Minibinder mutations against cytochrome C

The binder covers a surface of cytochrome C from Alphaproteobacteria that is built from short helices and proline-rich loops. It combines a hydrophobic patch, a cluster of histidines and an arginine-rich helix near the C-terminus. The structures and effects described here come from a prediction model, not from measurement, and real binding may differ.

Target sequence: MVGIALGAAALAGGWIWLRAKSSGIDYTDSAQVAQGKALYLTHCASCHGEQLQGEPDWQTRKPTGELPAPPHDSSGHTWHHPEQQLFAIIKHGMARFAPPGYKTAMPSFVGVMTDAEIRSVLAYIESTWPPEIHQRRAALDKR

Starting binder, 71 residues in three helices: PPSIKEFLRFILEIIKDPIDVMAASPRSEEEERELEELRRAYEELERALYETDDEEELERLAYEYAPYVEI

Modelled complex:
């Protein structure tokens, strides 16, 4: 009885943890990805590029102090972030996560995209990444 | 908004796990260089957070390493 209860609690804990990691973002969902692509082209591509390649010289600050838009493909740093952190930065803008006076051009999308639309954009971006990036991210999500 | 130290800690948090998972997986030569750059950044940020309250140095590091967390 006690050993079975501890084993069931461990499995239930694993299920709860996996469900808490469920984000509503599924890069294998072709409908979500298709919606995300359209939204990306509408709201993101003017800065991040239609091929997710970012702006030229994206690692060099502009004279005004902000960085150019970075890539969202695997050559950039987007895949380093936990998925919920990516969602929060897109929703609230980068300035919310940076010190006062920090110069950034990444705006808030509150009132521009719904939460579901932001999730679809992320599903699209993630769908463009090669398999090894997804394998690394699966390890990050377990942490 | 976070302080400069809180922002540097945020950068550390974002790069720590990628360092670990990249180190544990097959890598190209380009990815080996990227991993080494990440490790150097981590060590410099960790040292600065532990050893200094010099605002000018902390701000320099924030501007240098913010690319790791900007999207």

Each variant is built on the reference, the best design so far, and compared with it. Labels such as H80 denote target residues; binder residues are identified by position.

The first variant changes L to H at position 38 and I to V at position 71. Predicted binding is reduced. The histidine in the second helix reaches H80, which the leucine does not. At the binder's C-terminus, valine keeps H81 and I89 but loses L86, so the shorter side chain may fill this hydrophobic site less well.

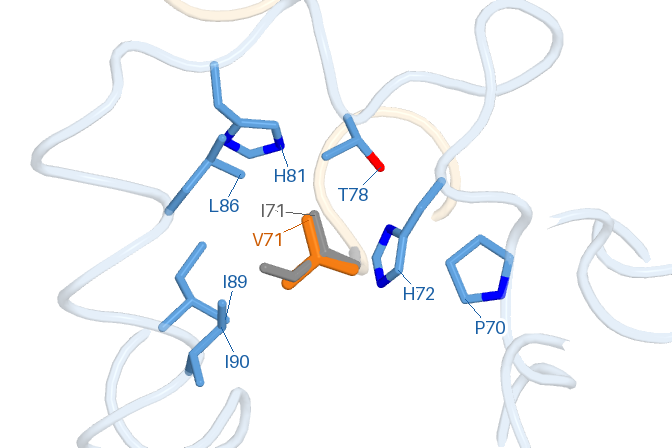
I to V at position 71 near H81, L86 and I89, with the old side chain in gray, the new one in orange and target residues in blue. Throughout, dashed lines are the polar contacts of just the one model drawn; a bond that most other predictions lack is treated as absent in the text.

Mutating D to W at position 20, S to E at position 25 and Y to T at position 68 gives a predicted loss. Tryptophan lies along A139, K142 and R143 and hydrogen-bonds to the A139 backbone, but gives up the aspartate's salt bridge to R143. The glutamate finds no steady partner, and threonine only grazes H77, where tyrosine rests its ring. Any of these could contribute.

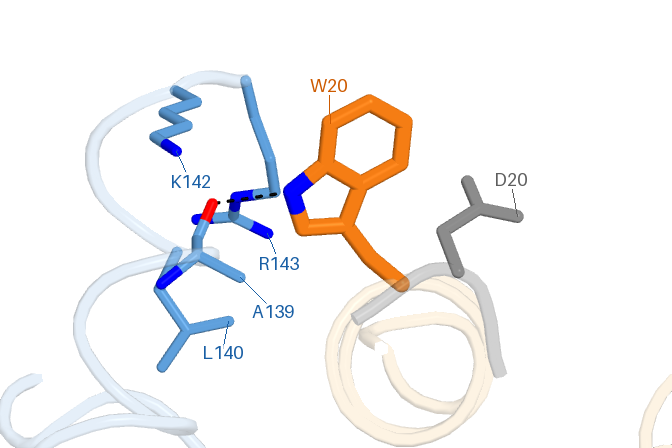
D to W at position 20, with A139, L140, K142 and R143.

With S to Q at position 25 and Y to S at position 68, predicted binding falls. Glutamine adds a hydrogen bond to R136, while serine is too small to cover H77. This variant and the previous one both replace the ring at position 68 with a small polar group, which suggests a cost, although both also alter position 25.

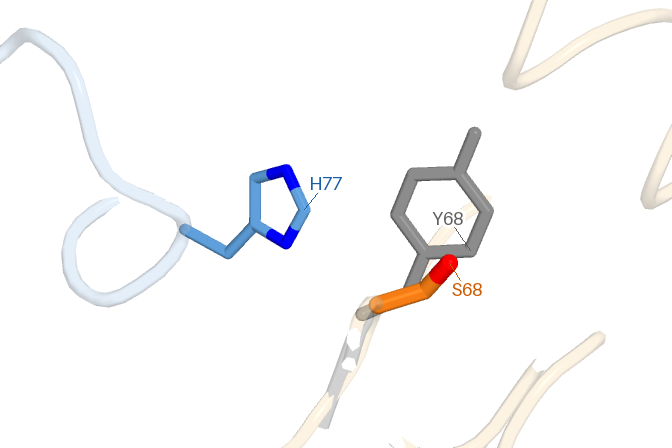
Y to S at position 68, beside H77.

A predicted loss follows from A to Y at position 66 together with V to F at position 69. Both rings extend the contact in the third helix: tyrosine adds L67, M94 and A98, and phenylalanine adds I89, M94 and F97. However, the binder's glutamate at position 70 no longer rests against Y102, and its lysine at position 16 comes near the like-charged R143. The added bulk may crowd an already occupied patch.

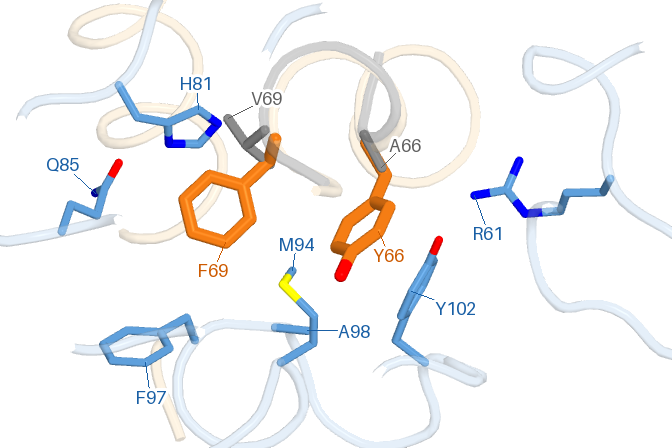
V to F at position 69 and A to Y at position 66, with H81, M94, F97, A98 and Y102.

Three mutations come next: S to T at position 3, P to S at position 18 and S to G at position 25. Predicted binding is improved. Proline at position 18 touches H80 and L140; serine gives up L140 but hydrogen-bonds to H80, and should also suit the first helix better. Positions 3 and 25 stay at the fringe of the interface. The binder's phenylalanines spread further, position 7 to Y102 and position 10 to M94 and F97. No single mutation can be credited, and all three are carried into the new reference.

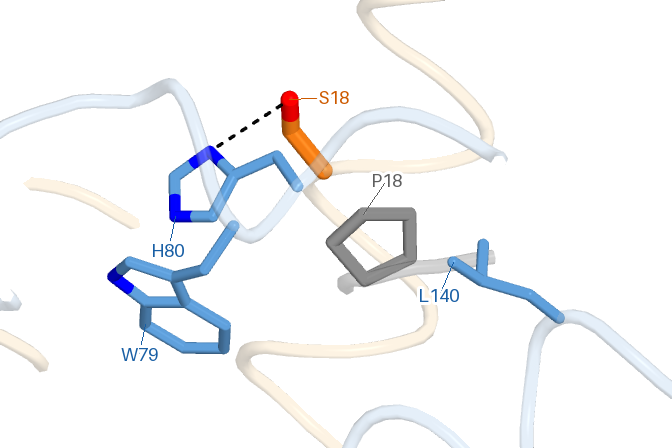
P to S at position 18, with W79, H80 and L140.

Changing I to S at position 14 and P to H at position 67 yields a predicted gain. Serine trades the isoleucine's nonpolar contact with H81 and Q85 for a hydrogen bond to Q85. Histidine keeps the proline's contact with L67 and adds a hydrogen bond to Q59. Nearby, the backbone bond to H81 shifts from position 69 to position 68, and position 71 leaves H81 and reaches I90. Polar side chains plausibly suit these glutamines, though removing a helical proline may also help. Both mutations join the reference.

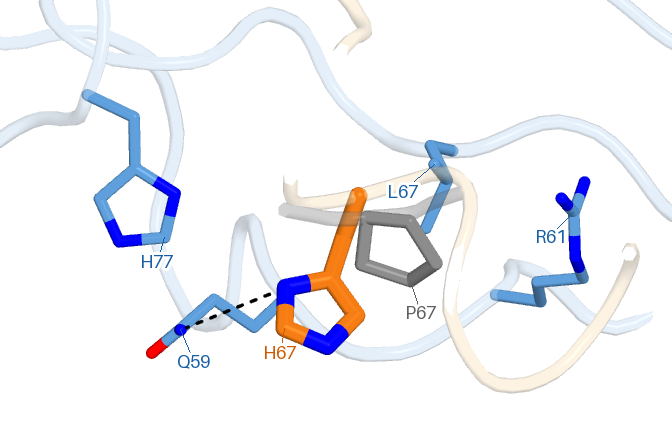
P to H at position 67, with Q59, R61, L67 and H77.

Y to H at position 68, paired with E to W at position 70, reduces predicted binding. Histidine keeps the backbone bond to H81 but loses H77. Tryptophan reaches P70 and M106 and bonds to the P68 backbone, yet forfeits the glutamate's hydrogen bonds to Y102 and T104. Those hydroxyl groups may be better served by a carboxylate than by a large ring.

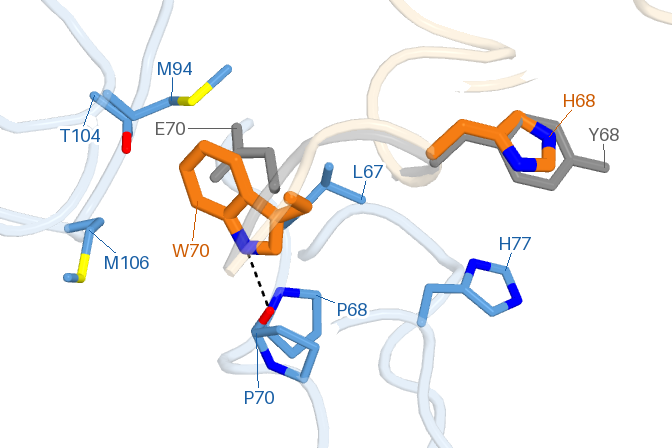
E to W at position 70 and Y to H at position 68, with L67, P70, H77, M94, T104 and M106.

For E to D at position 31 and H to K at position 67, predicted binding is essentially unchanged. The shorter acid loses its salt bridge to R136. Lysine still touches Q59 but no longer bonds to it, and its backbone bonds to H77. New contacts, including a salt bridge from position 20 to R143, may compensate. The reference stays, as it does whenever a variant only matches it.

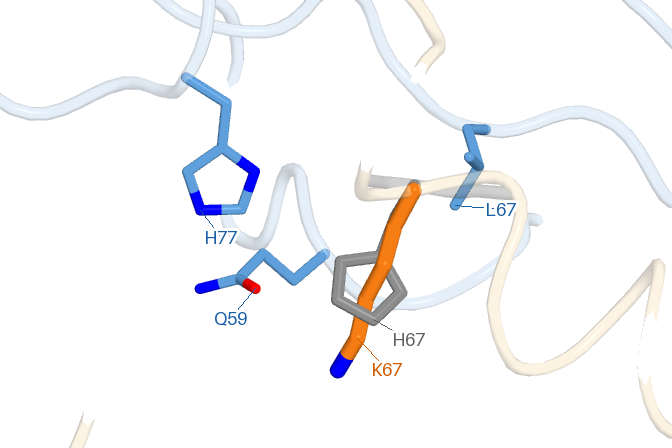
H to K at position 67, with Q59, L67 and H77.

The combination of S to H at position 14, Y to W at position 63 and E to F at position 70 brings a predicted loss. Histidine bonds to both H81 and Q85, and tryptophan adds P99, while position 10 slips away from Q85 and I89. Phenylalanine keeps L67 and M94 but cannot hydrogen-bond to Y102 or T104. Both aromatic replacements at position 70 thus accompany losses, pointing to the glutamate without isolating it.

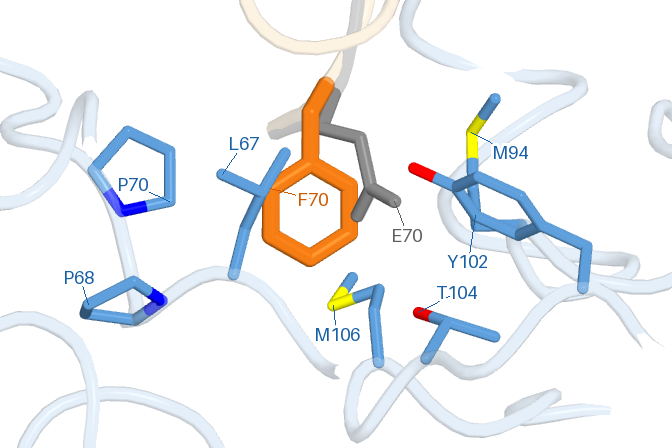
E to F at position 70, with L67, M94, Y102 and T104.

M to I at position 22, H to K at position 67 and Y to H at position 68 leave predicted binding about level. Isoleucine keeps H80 but loses W79, lysine gives up Q59 and L67 while its backbone bonds to H77, and histidine retains the backbone bond to H81. Since histidine at position 68 is tolerated here, its earlier loss more likely stems from the tryptophan at position 70.

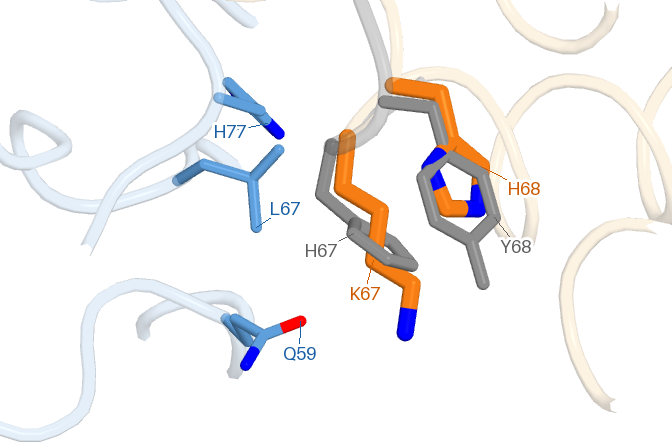
H to K at position 67 and Y to H at position 68, with Q59, L67 and H77.

There is little predicted change from M to Y at position 22 with A to N at position 24. Tyrosine lies against W79 and H80 much as methionine does. Asparagine adds hydrogen bonds to the backbone of Q135 and R136, perhaps merely replacing bonds that those groups would make with water.

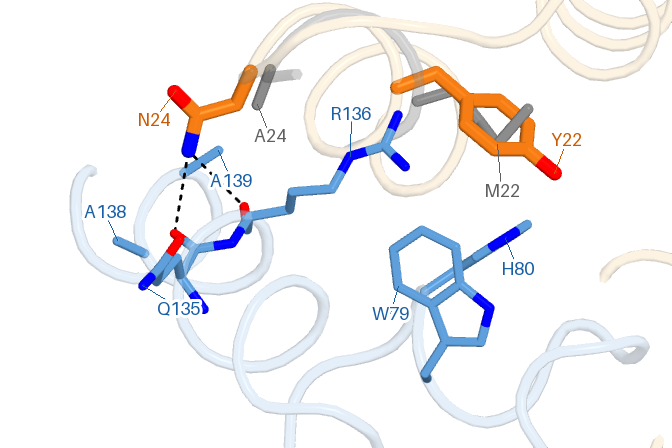
M to Y at position 22 and A to N at position 24, with W79, H80, Q135 and R136.

With D to I at position 20 and E to T at position 34, predicted binding holds steady. The aspartate only brushes A139 in this reference, whereas isoleucine settles against A139 and R143. Threonine loses the glutamate's hydrogen bond to H77, and position 67 loses its bond to Q59. The changes may offset one another, or each may matter little.

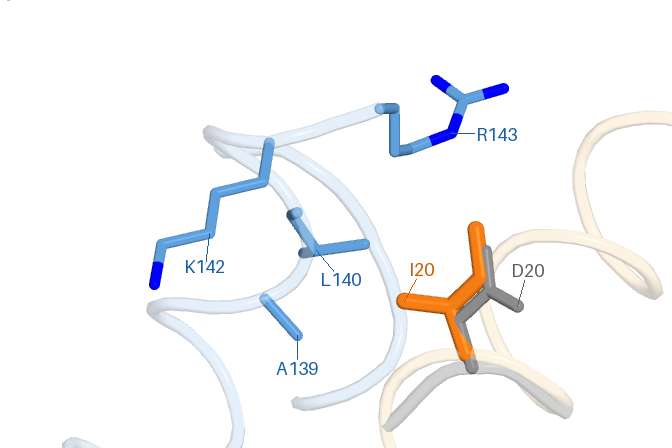
D to I at position 20, with A139, L140, K142 and R143.

E to D at position 31 plus Y to L at position 63 produces no clear predicted gain or loss. The salt bridge to R136 disappears again. Leucine preserves the tyrosine's contacts with R61 and Y102 and the backbone bond to R61, so an aromatic ring seems unnecessary there.

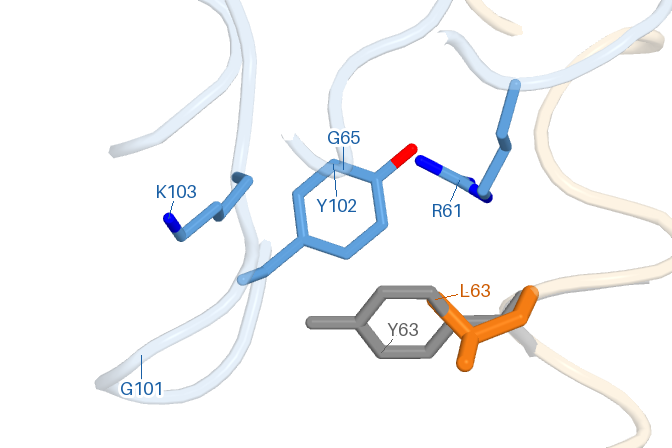
Y to L at position 63, with R61, G101, Y102 and K103.

Near the binder's N-terminus, P to M at position 2 and I to Y at position 4 leave predicted binding much the same. Methionine keeps F97 and A98 but loses R96, and tyrosine firms up a faint contact with P99. This edge appears to accept varied side chains.

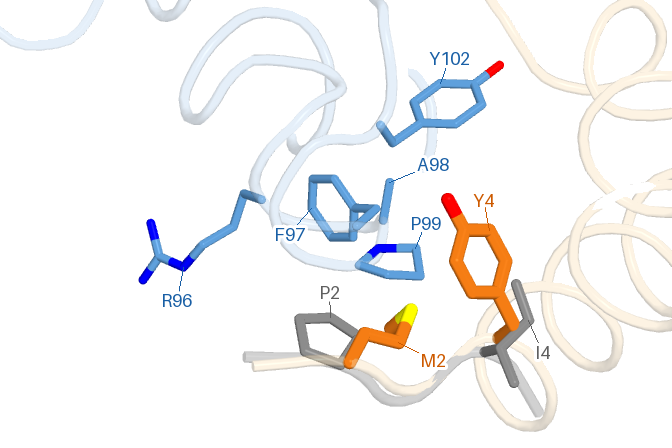
P to M at position 2 and I to Y at position 4, with R96, F97, A98 and P99.

The variant with M to V at position 22, E to K at position 46 and Y to H at position 68 matches the reference in predicted binding. Valine only skims W79, H80 and R136, and histidine again lets go of H77. Neither residue at position 46 makes steady contact, which probably explains why the charge reversal is tolerated.

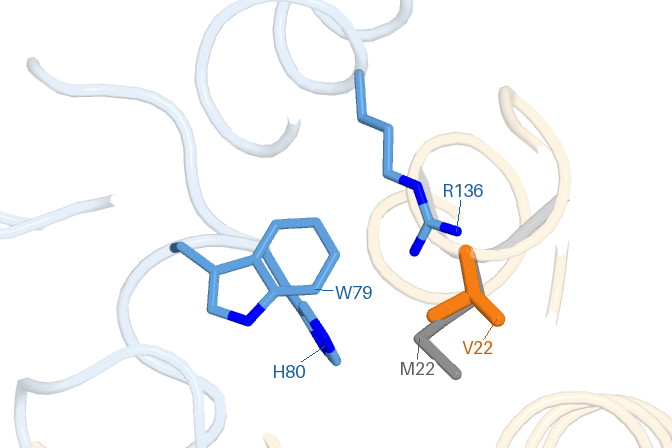
M to V at position 22, with W79, H80 and R136.

Combining M to V at position 22, E to D at position 31 and Y to H at position 68 has a neutral predicted effect. Here valine retains H80 and the backbone bond to R136, and aspartate keeps the salt bridge. Histidine still loses H77. The outcome is similar with or without the bridge, suggesting that it contributes little.

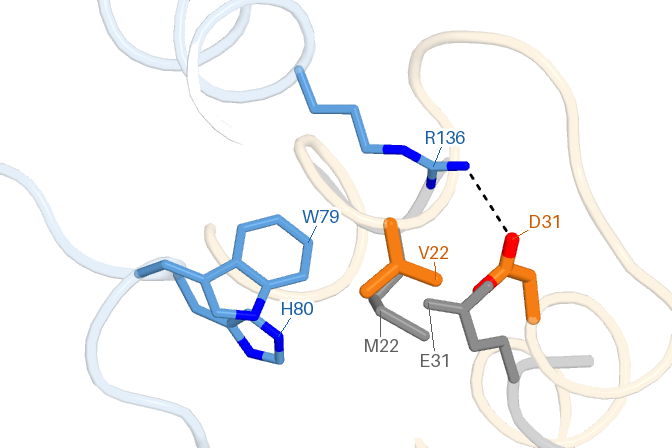
M to V at position 22 and E to D at position 31, with W79, H80 and R136.

After F to Y at position 10 and G to P at position 25, predicted binding is about the same. Tyrosine gains a hydrogen bond to Q85 and loses I89, while staying against M94 and F97, possibly an even trade. Proline makes no steady contact, but the backbone on either side of it bonds to R136.

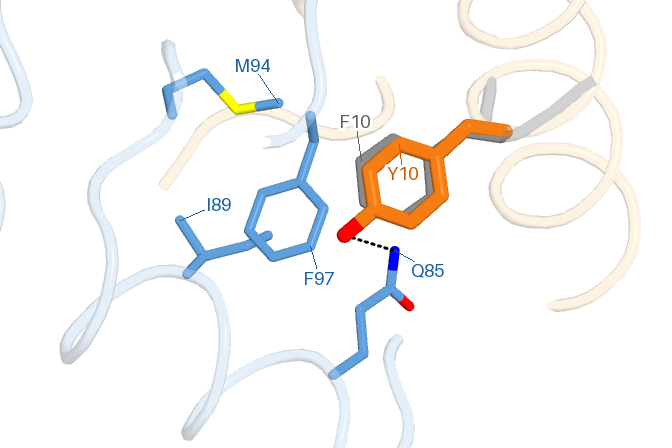
F to Y at position 10, with Q85, I89, M94 and F97.

K to G at position 16, M to L at position 22 and H to R at position 67 together make little difference to predicted binding. Position 16 remains peripheral, and leucine reproduces the methionine's contacts. Arginine lies along Q59 and L67, with a backbone bond to H77 in place of the bond to Q59.

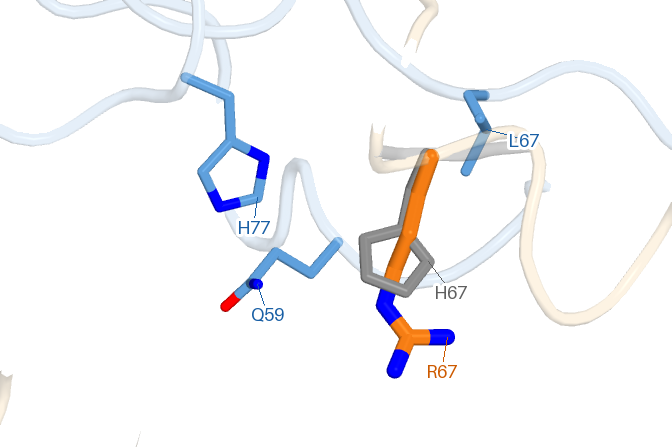
H to R at position 67, with Q59, L67 and H77.

Mutating M to V at position 22, R to K at position 39 and H to F at position 67 leaves predicted binding effectively unchanged. Valine keeps only H80, and position 39 stays clear of the target. Phenylalanine rests against W58, Q59 and H77 without a hydrogen bond. The histidine's bond to Q59 therefore looks dispensable and is unlikely to explain the earlier gain by itself.

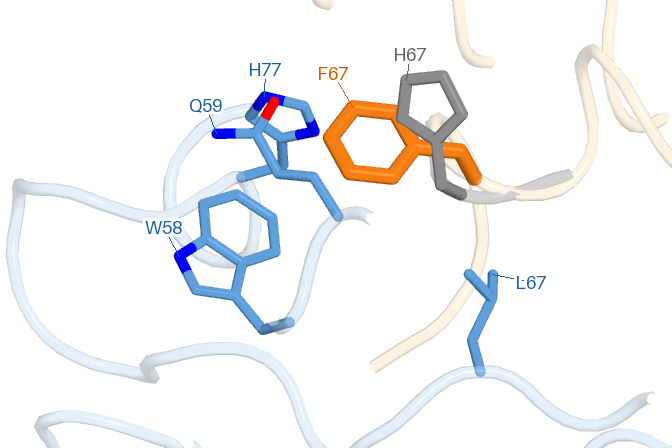
H to F at position 67, with W58, Q59, L67 and H77.

The best design overall carries S to T at position 3, I to S at position 14, P to S at position 18, S to G at position 25 and P to H at position 67. It shows a large predicted gain over the start, with a confidently modelled interface.

Final sequence: PPTIKEFLRFILESIKDSIDVMAAGPRSEEEERELEELRRAYEELERALYETDDEEELERLAYEYAHYVEI

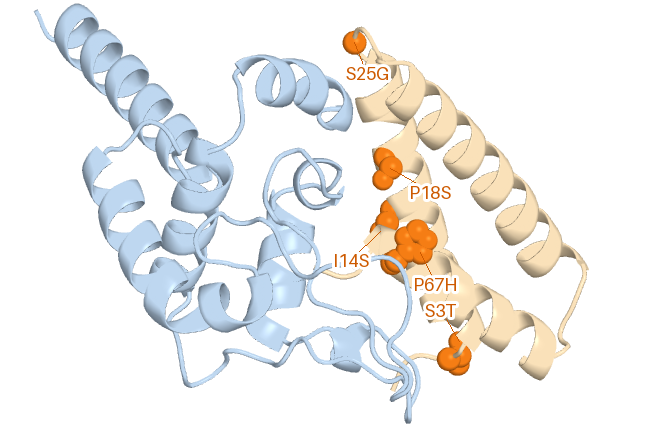
The final complex, with the target in pale blue, the binder in pale orange and side chains that differ from the start as orange spheres.

The predictions favor a binder that covers the hydrophobic patch and meets the polar groups around it. Aromatic rings at positions 7 and 10 cover M94 and F97, isoleucine at position 71 fits against L86, I89 and I90, and valine at position 21 lies against W79, H80 and L140. The preferred design offers serines at positions 14 and 18 to Q85 and H80, and glutamate at position 70 to Y102 and T104. Position 68 does best with tyrosine or histidine. Position 67 accepts histidine, lysine, arginine or phenylalanine, position 63 tyrosine or leucine, and position 22 a range of hydrophobic residues.

The predictions disfavor aromatic residues at position 70, small polar ones at position 68, paired bulky rings at positions 66 and 69, and possibly a shorter side chain at position 71. These preferences are inferred from mutations made in combination. Extra contacts along the helix bearing R136 and R143 bring no predicted gain in these variants.